Design review of a nanobody against a Desulfobacteraceae cupin protein

The target was a cupin domain-containing protein from Desulfobacteraceae. Its site combined an N-terminal strand and loop, a methionine-rich hydrophobic patch and the C-terminal tail.

Target sequence: MKATHYTDISGTKMNNDMVKRVTGRVLIGKDDGAPNFCMRRFDVEAGGHAPRHTHDWEHEIYVVEGKGEVLLGDQWHDISQGTAVYVPPNVDHQIKNSSDGHLAFLCLVPSKAPEM

Starting nanobody: QVQLQESGGGLVQPGGSLRLSCAASGGTSSIKAMSWVRQAPGEGREWVSSIIFSSGKIFYADSVKGRFTIARDNVKNTLYLLMDSLKSDDTAVYYCAKSSTEDPFIAIDHWGQGTQVTVSS

Predicted structure:
Amino acid sequence: MKATHYTDISGTKMNNDMVKRVTGRVLIGKDDGAPNFCMRRFDVEAGGHAPRHTHDWEHEIYVVEGKGEVLLGDQWHDISQGTAVYVPPNVDHQIKNSSDGHLAFLCLVPSKAPEM
Amino acid sequence: QVQLQESGGGLVQPGGSLRLSCAASGGTSSIKAMSWVRQAPGEGREWVSSIIFSSGKIFYADSVKGRFTIARDNVKNTLYLLMDSLKSDDTAVYYCAKSSTEDPFIAIDHWGQGTQVTVSS
């Protein structure tokens, strides 16, 4: 059982050739006894981006704060606070923060997917 | 079940060098990538370096590129981090981590206990 503010969960900061200015947190996952899906929070500083991925599981994404863009297949779409994004399996995708502010989003994946 | 045991930490002067080791045992065939992640006192974790086993592809954080070298001994199932030109900012607990996928940046599913590196001025 868990009711925890996200700031009390340790994040992992990533900054390299493929991932810029991203902090990731597993909010709820296997360590909490969650059997079906994992909820992650990603914080992307201005000008940052998540890695570009393709994989055999889906994402359900909800933008908590800020604005940016999501790549779905070969097209970029604007996203902002309140935007829901569904990424089907095997669809090429990436989130980037092309704004001058902070971007934060939740990302849910099936339990079979890597949690962070 | 995989077990990861870090060693090689210690106290070192600025400009010095250390070699960290991470011995992997138990179910090691499931490992697709390994990483080093560090946590400084009072701070969040910072990813440092990763290697993908199938391709040998290696990645470094911008903060350590050119100073740190990740290496792997397949025979011993041991991951190394060679740290040169150490700075006080490198003071942290260093964790070895593994992934069951070839995405080492976000896809960590097991952690070791950590080894302390202290760079004192």
């Amino acid at each position: 059982m868990k009711a925890t503010h996200y700031t009390d969960i340790s994040g992992t900061k990533m900054n390299n050739d493929m991932v810029k200015r991203v902090t990731g947190r597993v909010l709820i996952g296997k360590d909490d006894g969650a059997p079906n899906f994992c909820m992650r929070r990603f914080d992307v500083e201005a000008g940052g981006h998540a890695p570009r991925h393709t994989h055999d599981w889906e994402h359900e994404i909800y933008v908590v704060e800020g604005k940016g863009e999501v790549l779905l297949g070969d097209q970029w779409h604007d996203i902002s606070q309140g935007t829901a994004v569904y990424v089907p399996p095997n669809v090429d995708h990436q989130i980037k923060n092309s704004s001058d502010g902070h971007l934060a989003f939740l990302c849910l994946v099936p339990s079979k997917a890597p949690e962070m | 079940q995989v077990q990861l045991q870090e060693s090689g930490g210690g106290l070192v002067q600025p400009g010095g060098s250390l070699r960290l080791s991470c011995a992997a045992s138990g179910g090691t065939s499931s490992i697709k990538a390994m990483s080093w992640v560090r946590q400084a006192p009072g701070e969040g974790r910072e990813w440092v370096s990763s290697i993908i086993f199938s391709s040998g592809k290696i990645f470094y954080a911008d903060s350590v590129k050119g100073r740190f070298t990740i290496a792997r001994d397949n025979v011993k199932n041991t991951l190394y981090l060679l740290m040169d030109s150490l700075k006080s900012d490198d003071t942290a607990v260093y964790y070895c981590a593994k992934s069951s996928t070839e995405d080492p940046f976000i896809a960590i599913d097991h952690w070791g206990q950590g080894t302390q590196v202290t760079v004192s001025s």

Every structure here was modeled, and every binding effect is a prediction rather than a measurement. Numbering is sequential along each chain and follows no antibody scheme. Initially, binder framework residues Arg45 and Trp47 formed backbone hydrogen bonds with the target strand around Lys13, while the CDR3 loop met the patch and tail. Each candidate was made from the best design so far, called the parent sequence.

1. D103S and F105S changed two CDR3 residues: Asp103 had hydrogen-bonded to target His53, and Phe105 had rested on target Asn16, Met18 and Val19. Predicted affinity went down. The candidate could not be placed reliably on the target. The serines may have removed useful contacts, but neither edit could be blamed alone.

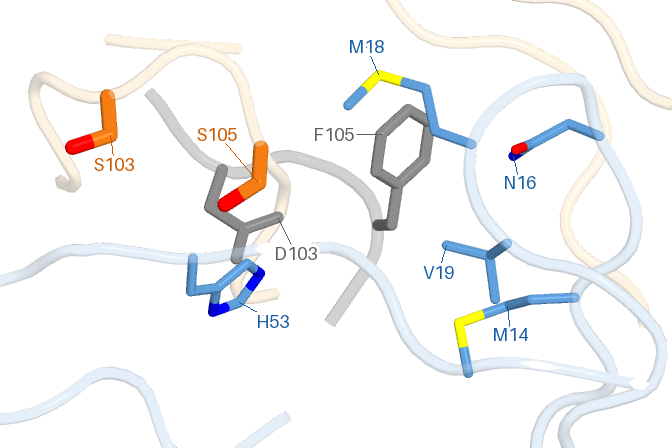
D103S and F105S laid onto the parent's pose, with old side chains gray, new ones orange, and target Asn16, Met18, Val19 and His53 blue. Dashes in these pictures mark polar contacts in a single prediction; the text follows the consensus of the predictions, so the two can differ.

2. E102D and I106F replaced Glu102, which had no lasting contact, and Ile106, which touched target Met14, Phe42, Pro51 and Met116. The pair left the predicted hold tighter and was carried forward. Phe106 lost a backbone hydrogen bond to Met116 but additionally reached target Val19 and Val22. The ring plausibly filled the patch better, although this candidate did not separate the edits.

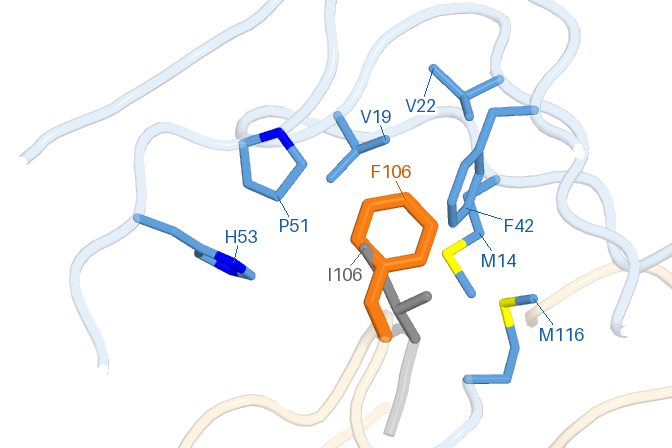
I106F with target Met14, Val19, Val22, Phe42, Pro51 and Met116.

3. A107L enlarged an alanine that touched target Pro114 and shared a backbone hydrogen bond with Met116. It probably made little difference to binding, by prediction, and was not kept. The binder shifted, bringing Leu107 against target Arg40, which also formed a salt bridge with binder Asp103. These contacts may have offset those lost at the tail.

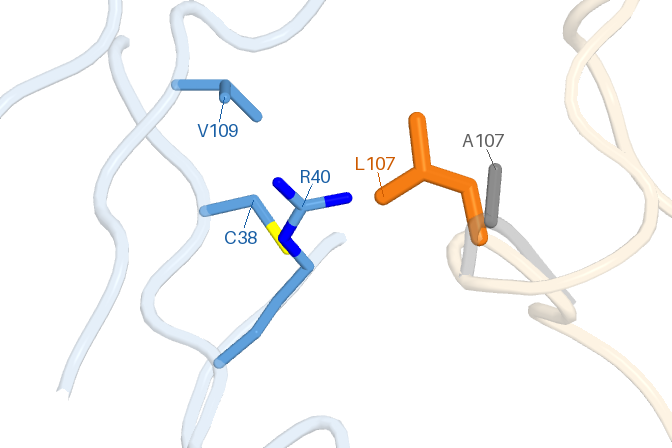
A107L near target Cys38, Arg40 and Val109, with the parent laid onto the new pose.

4. F105N removed a ring lying against target Met14, Asn16, Met18 and Val19. Of the two designs, the better predicted binder was the parent sequence. Asn105 touched only target His53, and binder Phe106 lost target Met14, Phe42 and Pro51. The ring at 105 seemed both to cover nonpolar surface and to support its neighbor.

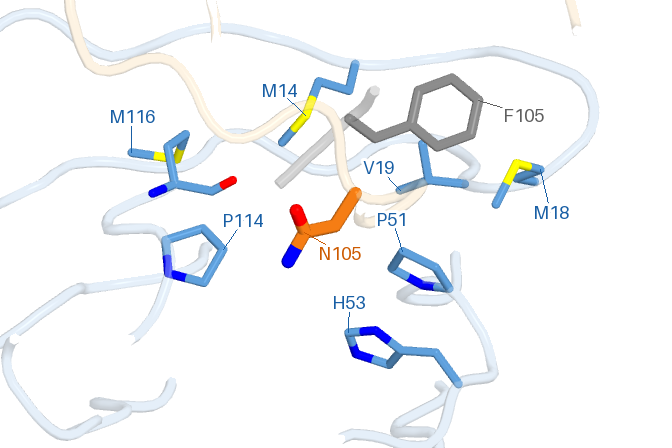
F105N with target Met14, Met18, Val19 and His53.

5. A107H replaced the alanine beside target Pro114 and Met116. Predicted affinity stayed about the same, and the parent sequence stood. His107 touched target Trp57 and Pro114 but lacked the backbone bond to Met116, perhaps an even trade.

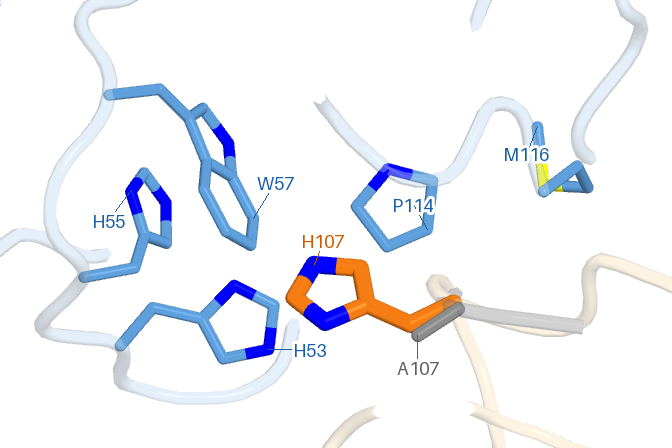
A107H with target Trp57, Pro114 and Met116.

6. T101Y and F106L changed Thr101, which grazed target Trp57 and Pro114, and Phe106, which sat in the hydrophobic patch. They left the modeled hold roughly as it was, and neither was kept. Tyr101 settled against Trp57 and Pro114, while Leu106 retained only target Met14, Phe42 and Pro51. A gain at 101 may have masked a loss at 106.

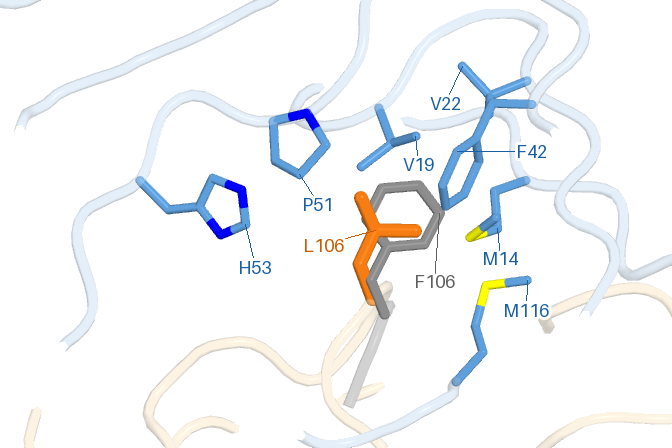
F106L with target Met14, Val19, Val22, Phe42, Pro51 and Met116.

7. T101F replaced the same threonine at the edge of target Trp57 and Pro114. It was predicted to improve binding and joined the parent sequence. Phe101 lay against Pro114, and binder Phe106 gained a backbone hydrogen bond with target Met116. Aromatic rings pack well against proline, which may explain the gain.

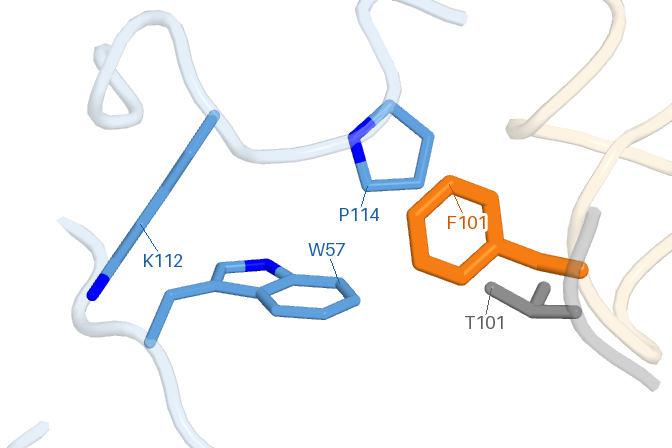
T101F with target Trp57, Lys112 and Pro114.

8. I108N changed a residue whose only contact was a backbone hydrogen bond with target Met116. Of the two designs, the variant was the better predicted binder, and it became the parent sequence. Asn108 lay against Met116 and bonded to its backbone through the side chain. Binder Phe105 gained target Pro51 and a backbone bond to His53, while binder Asp62 lost target Asn15, Asp17 and Lys20. The amide apparently helped seat CDR3 more snugly.

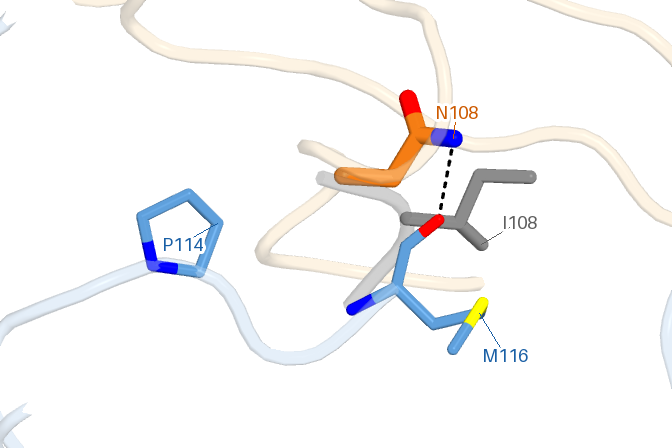
I108N with target Pro114 and Met116.

9. N108L exchanged the amide bonded to target Met116 for a nonpolar group of similar size. Predicted affinity fell. Leu108 made no lasting contact, and binder Phe105 lost target Pro51 and His53, although binder Asp62 recovered its earlier partners. This suggested that hydrogen bonding mattered more than bulk at 108.

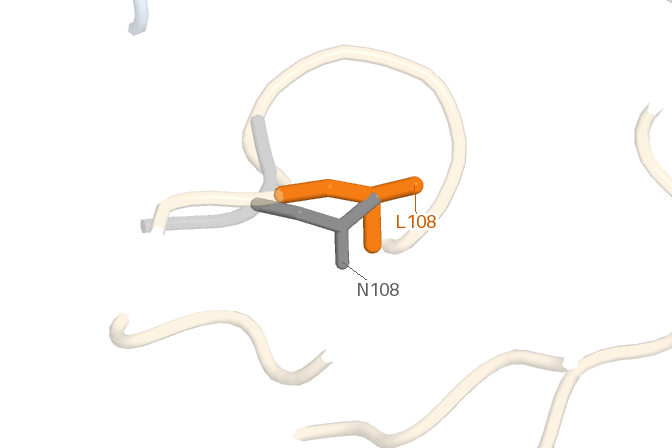
N108L, with the parent laid onto the new pose and no target residue near enough to draw.

10. F105Y and A107F altered Phe105, which touched target Met14, Met18, Val19 and Pro51, and Ala107, which lay on the tail. They left the predicted hold looser. In a shifted pose, both new rings contacted target Met14 and Phe42, and residue 107 left the tail. They may have competed for the surface used by binder Phe106, but their separate effects were unresolved.

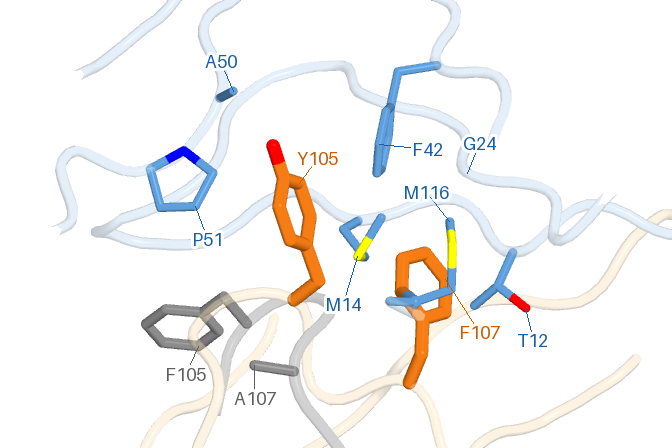
F105Y and A107F with target Thr12, Met14, Phe42, Pro51 and Met116.

11. N108I and D109A replaced the asparagine bonded to target Met116 and an aspartate touching target Pro114. Together they were predicted to impair binding severely. Ile108 only brushed Met116, Ala109 had no stable contact, and binder Phe106 lost target Thr12 and Gly24. A weaker grip on the tail likely unsettled the loop, though the share due to D109A was unknown.

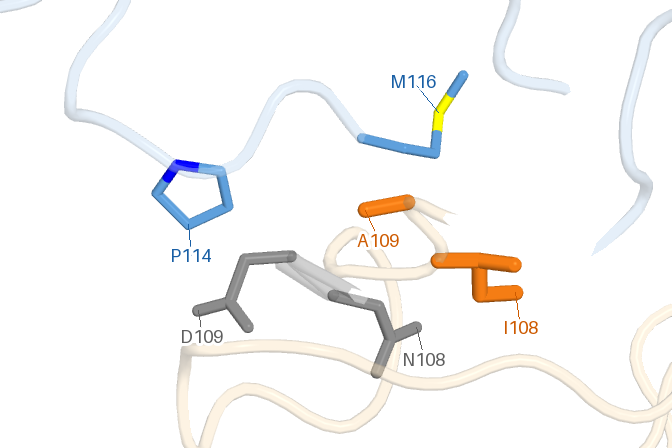
N108I and D109A with target Pro114 and Met116.

12. F106L removed a ring that by now touched target Thr12, Met14, Val22, Gly24, Phe42, Pro51 and Met116, at a position with a backbone hydrogen bond to target Arg40. Of the two designs, the parent sequence was by far the better predicted binder. Leu106 merely grazed Met116, and binder Asn108 lost its hydrogen bond. Leucine had been tolerated alongside Tyr101 in candidate 6, so the reseated loop may have depended more on the ring.

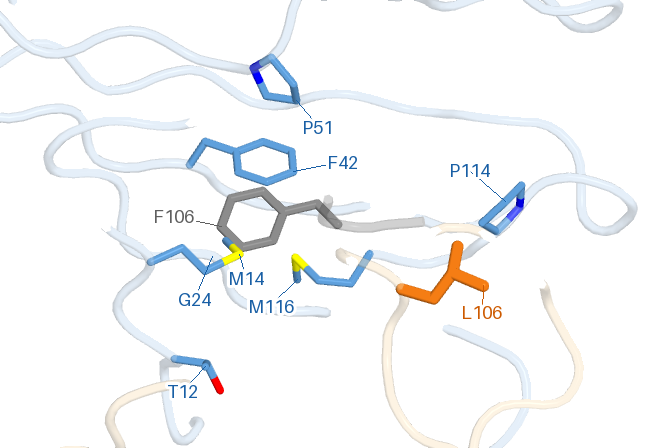
F106L with target Thr12, Met14, Gly24, Phe42, Pro51 and Met116.

13. A107W put tryptophan where alanine met target Pro114 and Met116. Predicted affinity dropped. The binder moved, Trp107 lay against target Val26 and Arg40, and binder Phe101 lost target Trp57 and Pro114. Leucine and histidine had been tolerated in an earlier parent, so the indole was perhaps too large for this arrangement.

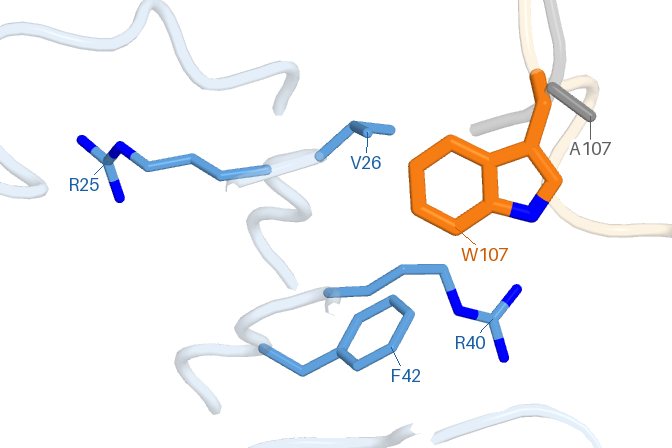
A107W near target Val26, Arg40 and Phe42, with the parent laid onto the new pose.

14. N108V substituted a branched, nonpolar side chain for the amide bonded to target Met116. It left the computed hold looser. Val108 made only a backbone hydrogen bond with Met116, as the original isoleucine had, and binder Phe106 lost target Thr12 and Val22. That bond alone seemed insufficient to seat the loop as well.

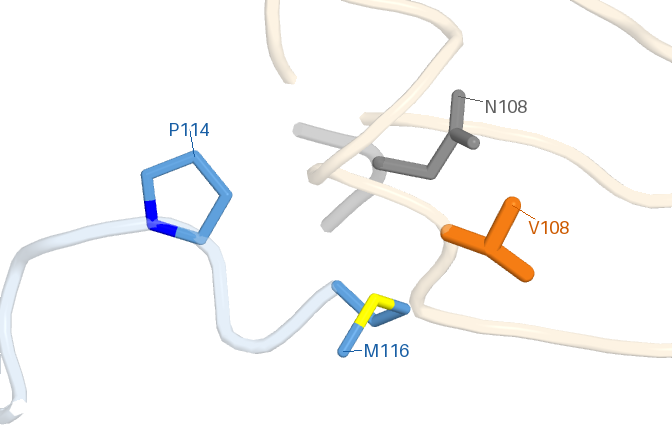
N108V with target Pro114 and Met116.

15. F106L and N108D changed both the ring in the hydrophobic patch and the amide at target Met116. The pair was predicted to impair binding greatly. The pose shifted, with Leu106 against target Gly24, Val26, Arg40 and Phe42, and Asp108 without a steady partner. Aspartate lacks the amide's hydrogen bond donor, but F106L alone had already been very costly, so the effect of N108D was unclear.

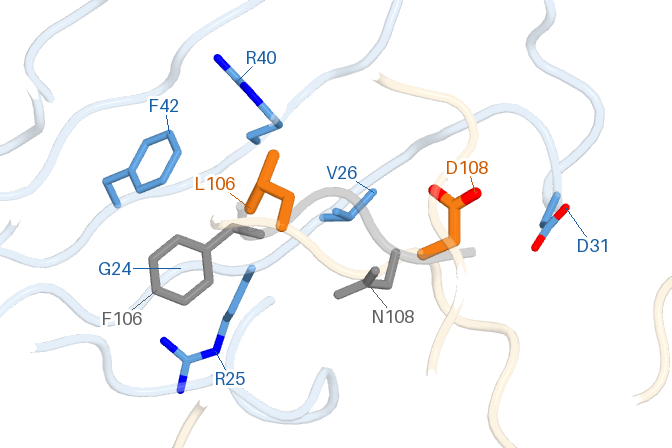
F106L and N108D near target Gly24, Val26, Arg40 and Phe42, with the parent laid onto the new pose.

16. N108P placed proline where asparagine bonded to target Met116. Between the two, the prediction strongly favored the parent sequence. The binder shifted, Pro108 made no lasting contact, and binder Phe105 lost its bond to target His53. Proline donates no hydrogen bonds and restricts the backbone, and either property could have disturbed the loop.

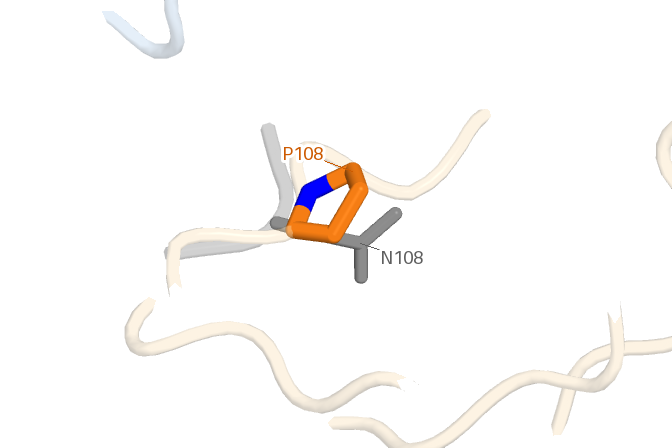
N108P, with the parent laid onto the new pose and no target residue near enough to draw.

17. F106V put valine in place of the ring lying among target Met14, Phe42 and Pro51. Predicted affinity went down sharply. Val106 scarcely reached target Met116, and binder Phe105 and Asn108 lost their hydrogen bonds to the target. Valine was probably too short to span the patch.

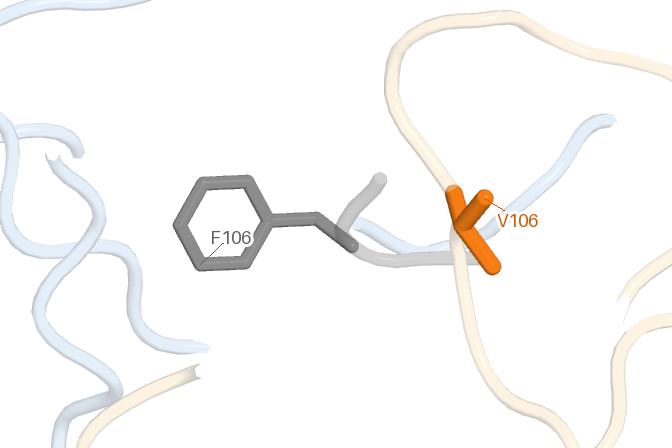
F106V, with the parent laid onto the new pose and no target residue near enough to draw.

18. F106I returned the same position in the patch to its starting residue. It left the predicted hold far looser. The pose shifted, Ile106 only skimmed target Met116, and the same neighboring hydrogen bonds disappeared. Isoleucine had reached the patch in the starting design, so this again suggested that the later loop relied on the ring.

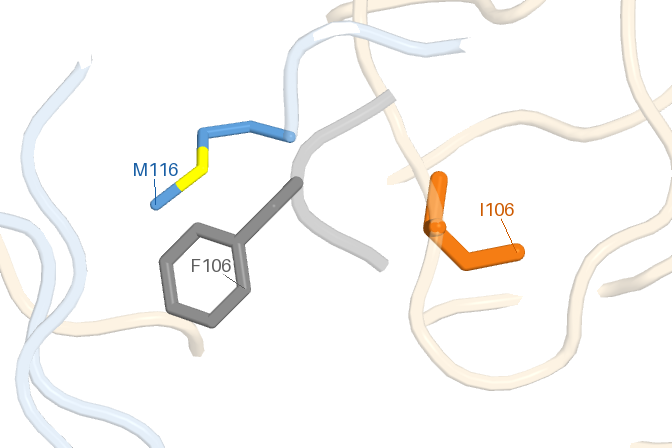
F106I near target Met116, with the parent laid onto the new pose.

The best design was candidate 8, carrying T101F, E102D, I106F and I108N. It was predicted to bind far better than the starting nanobody, with moderate confidence in the modeled interface.

Final sequence: QVQLQESGGGLVQPGGSLRLSCAASGGTSSIKAMSWVRQAPGEGREWVSSIIFSSGKIFYADSVKGRFTIARDNVKNTLYLLMDSLKSDDTAVYYCAKSSFDDPFFANDHWGQGTQVTVSS

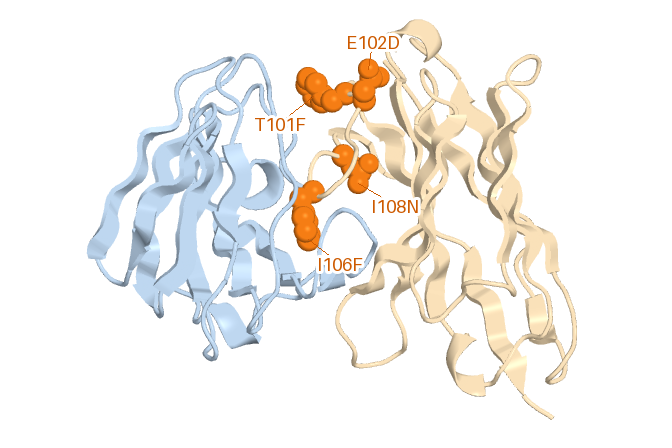
The final complex, with the target pale blue, the binder pale orange and the side chains changed from the start as orange spheres.

Against this target, the predictions favored a binder with Arg45 and Trp47 paired along the target's N-terminal strand and an aromatic CDR3. Binder Phe106 covered the patch around target Met14, Phe42 and Pro51, binder Phe105 covered target Met18 and Val19, and binder Phe101 met target Trp57 and Pro114. Position 108 did best with an amide able to bond to the backbone of target Met116. Alanine sufficed at 107, while the separate contributions of binder Asp102, Asp103 and Asp109 were never isolated. The predictions argued against aliphatic residues at 106, small polar ones at 105, tryptophan at 107, and nonpolar residues, especially proline, at 108. They also favored keeping CDR3 seated over recovering the contacts of binder Asp62.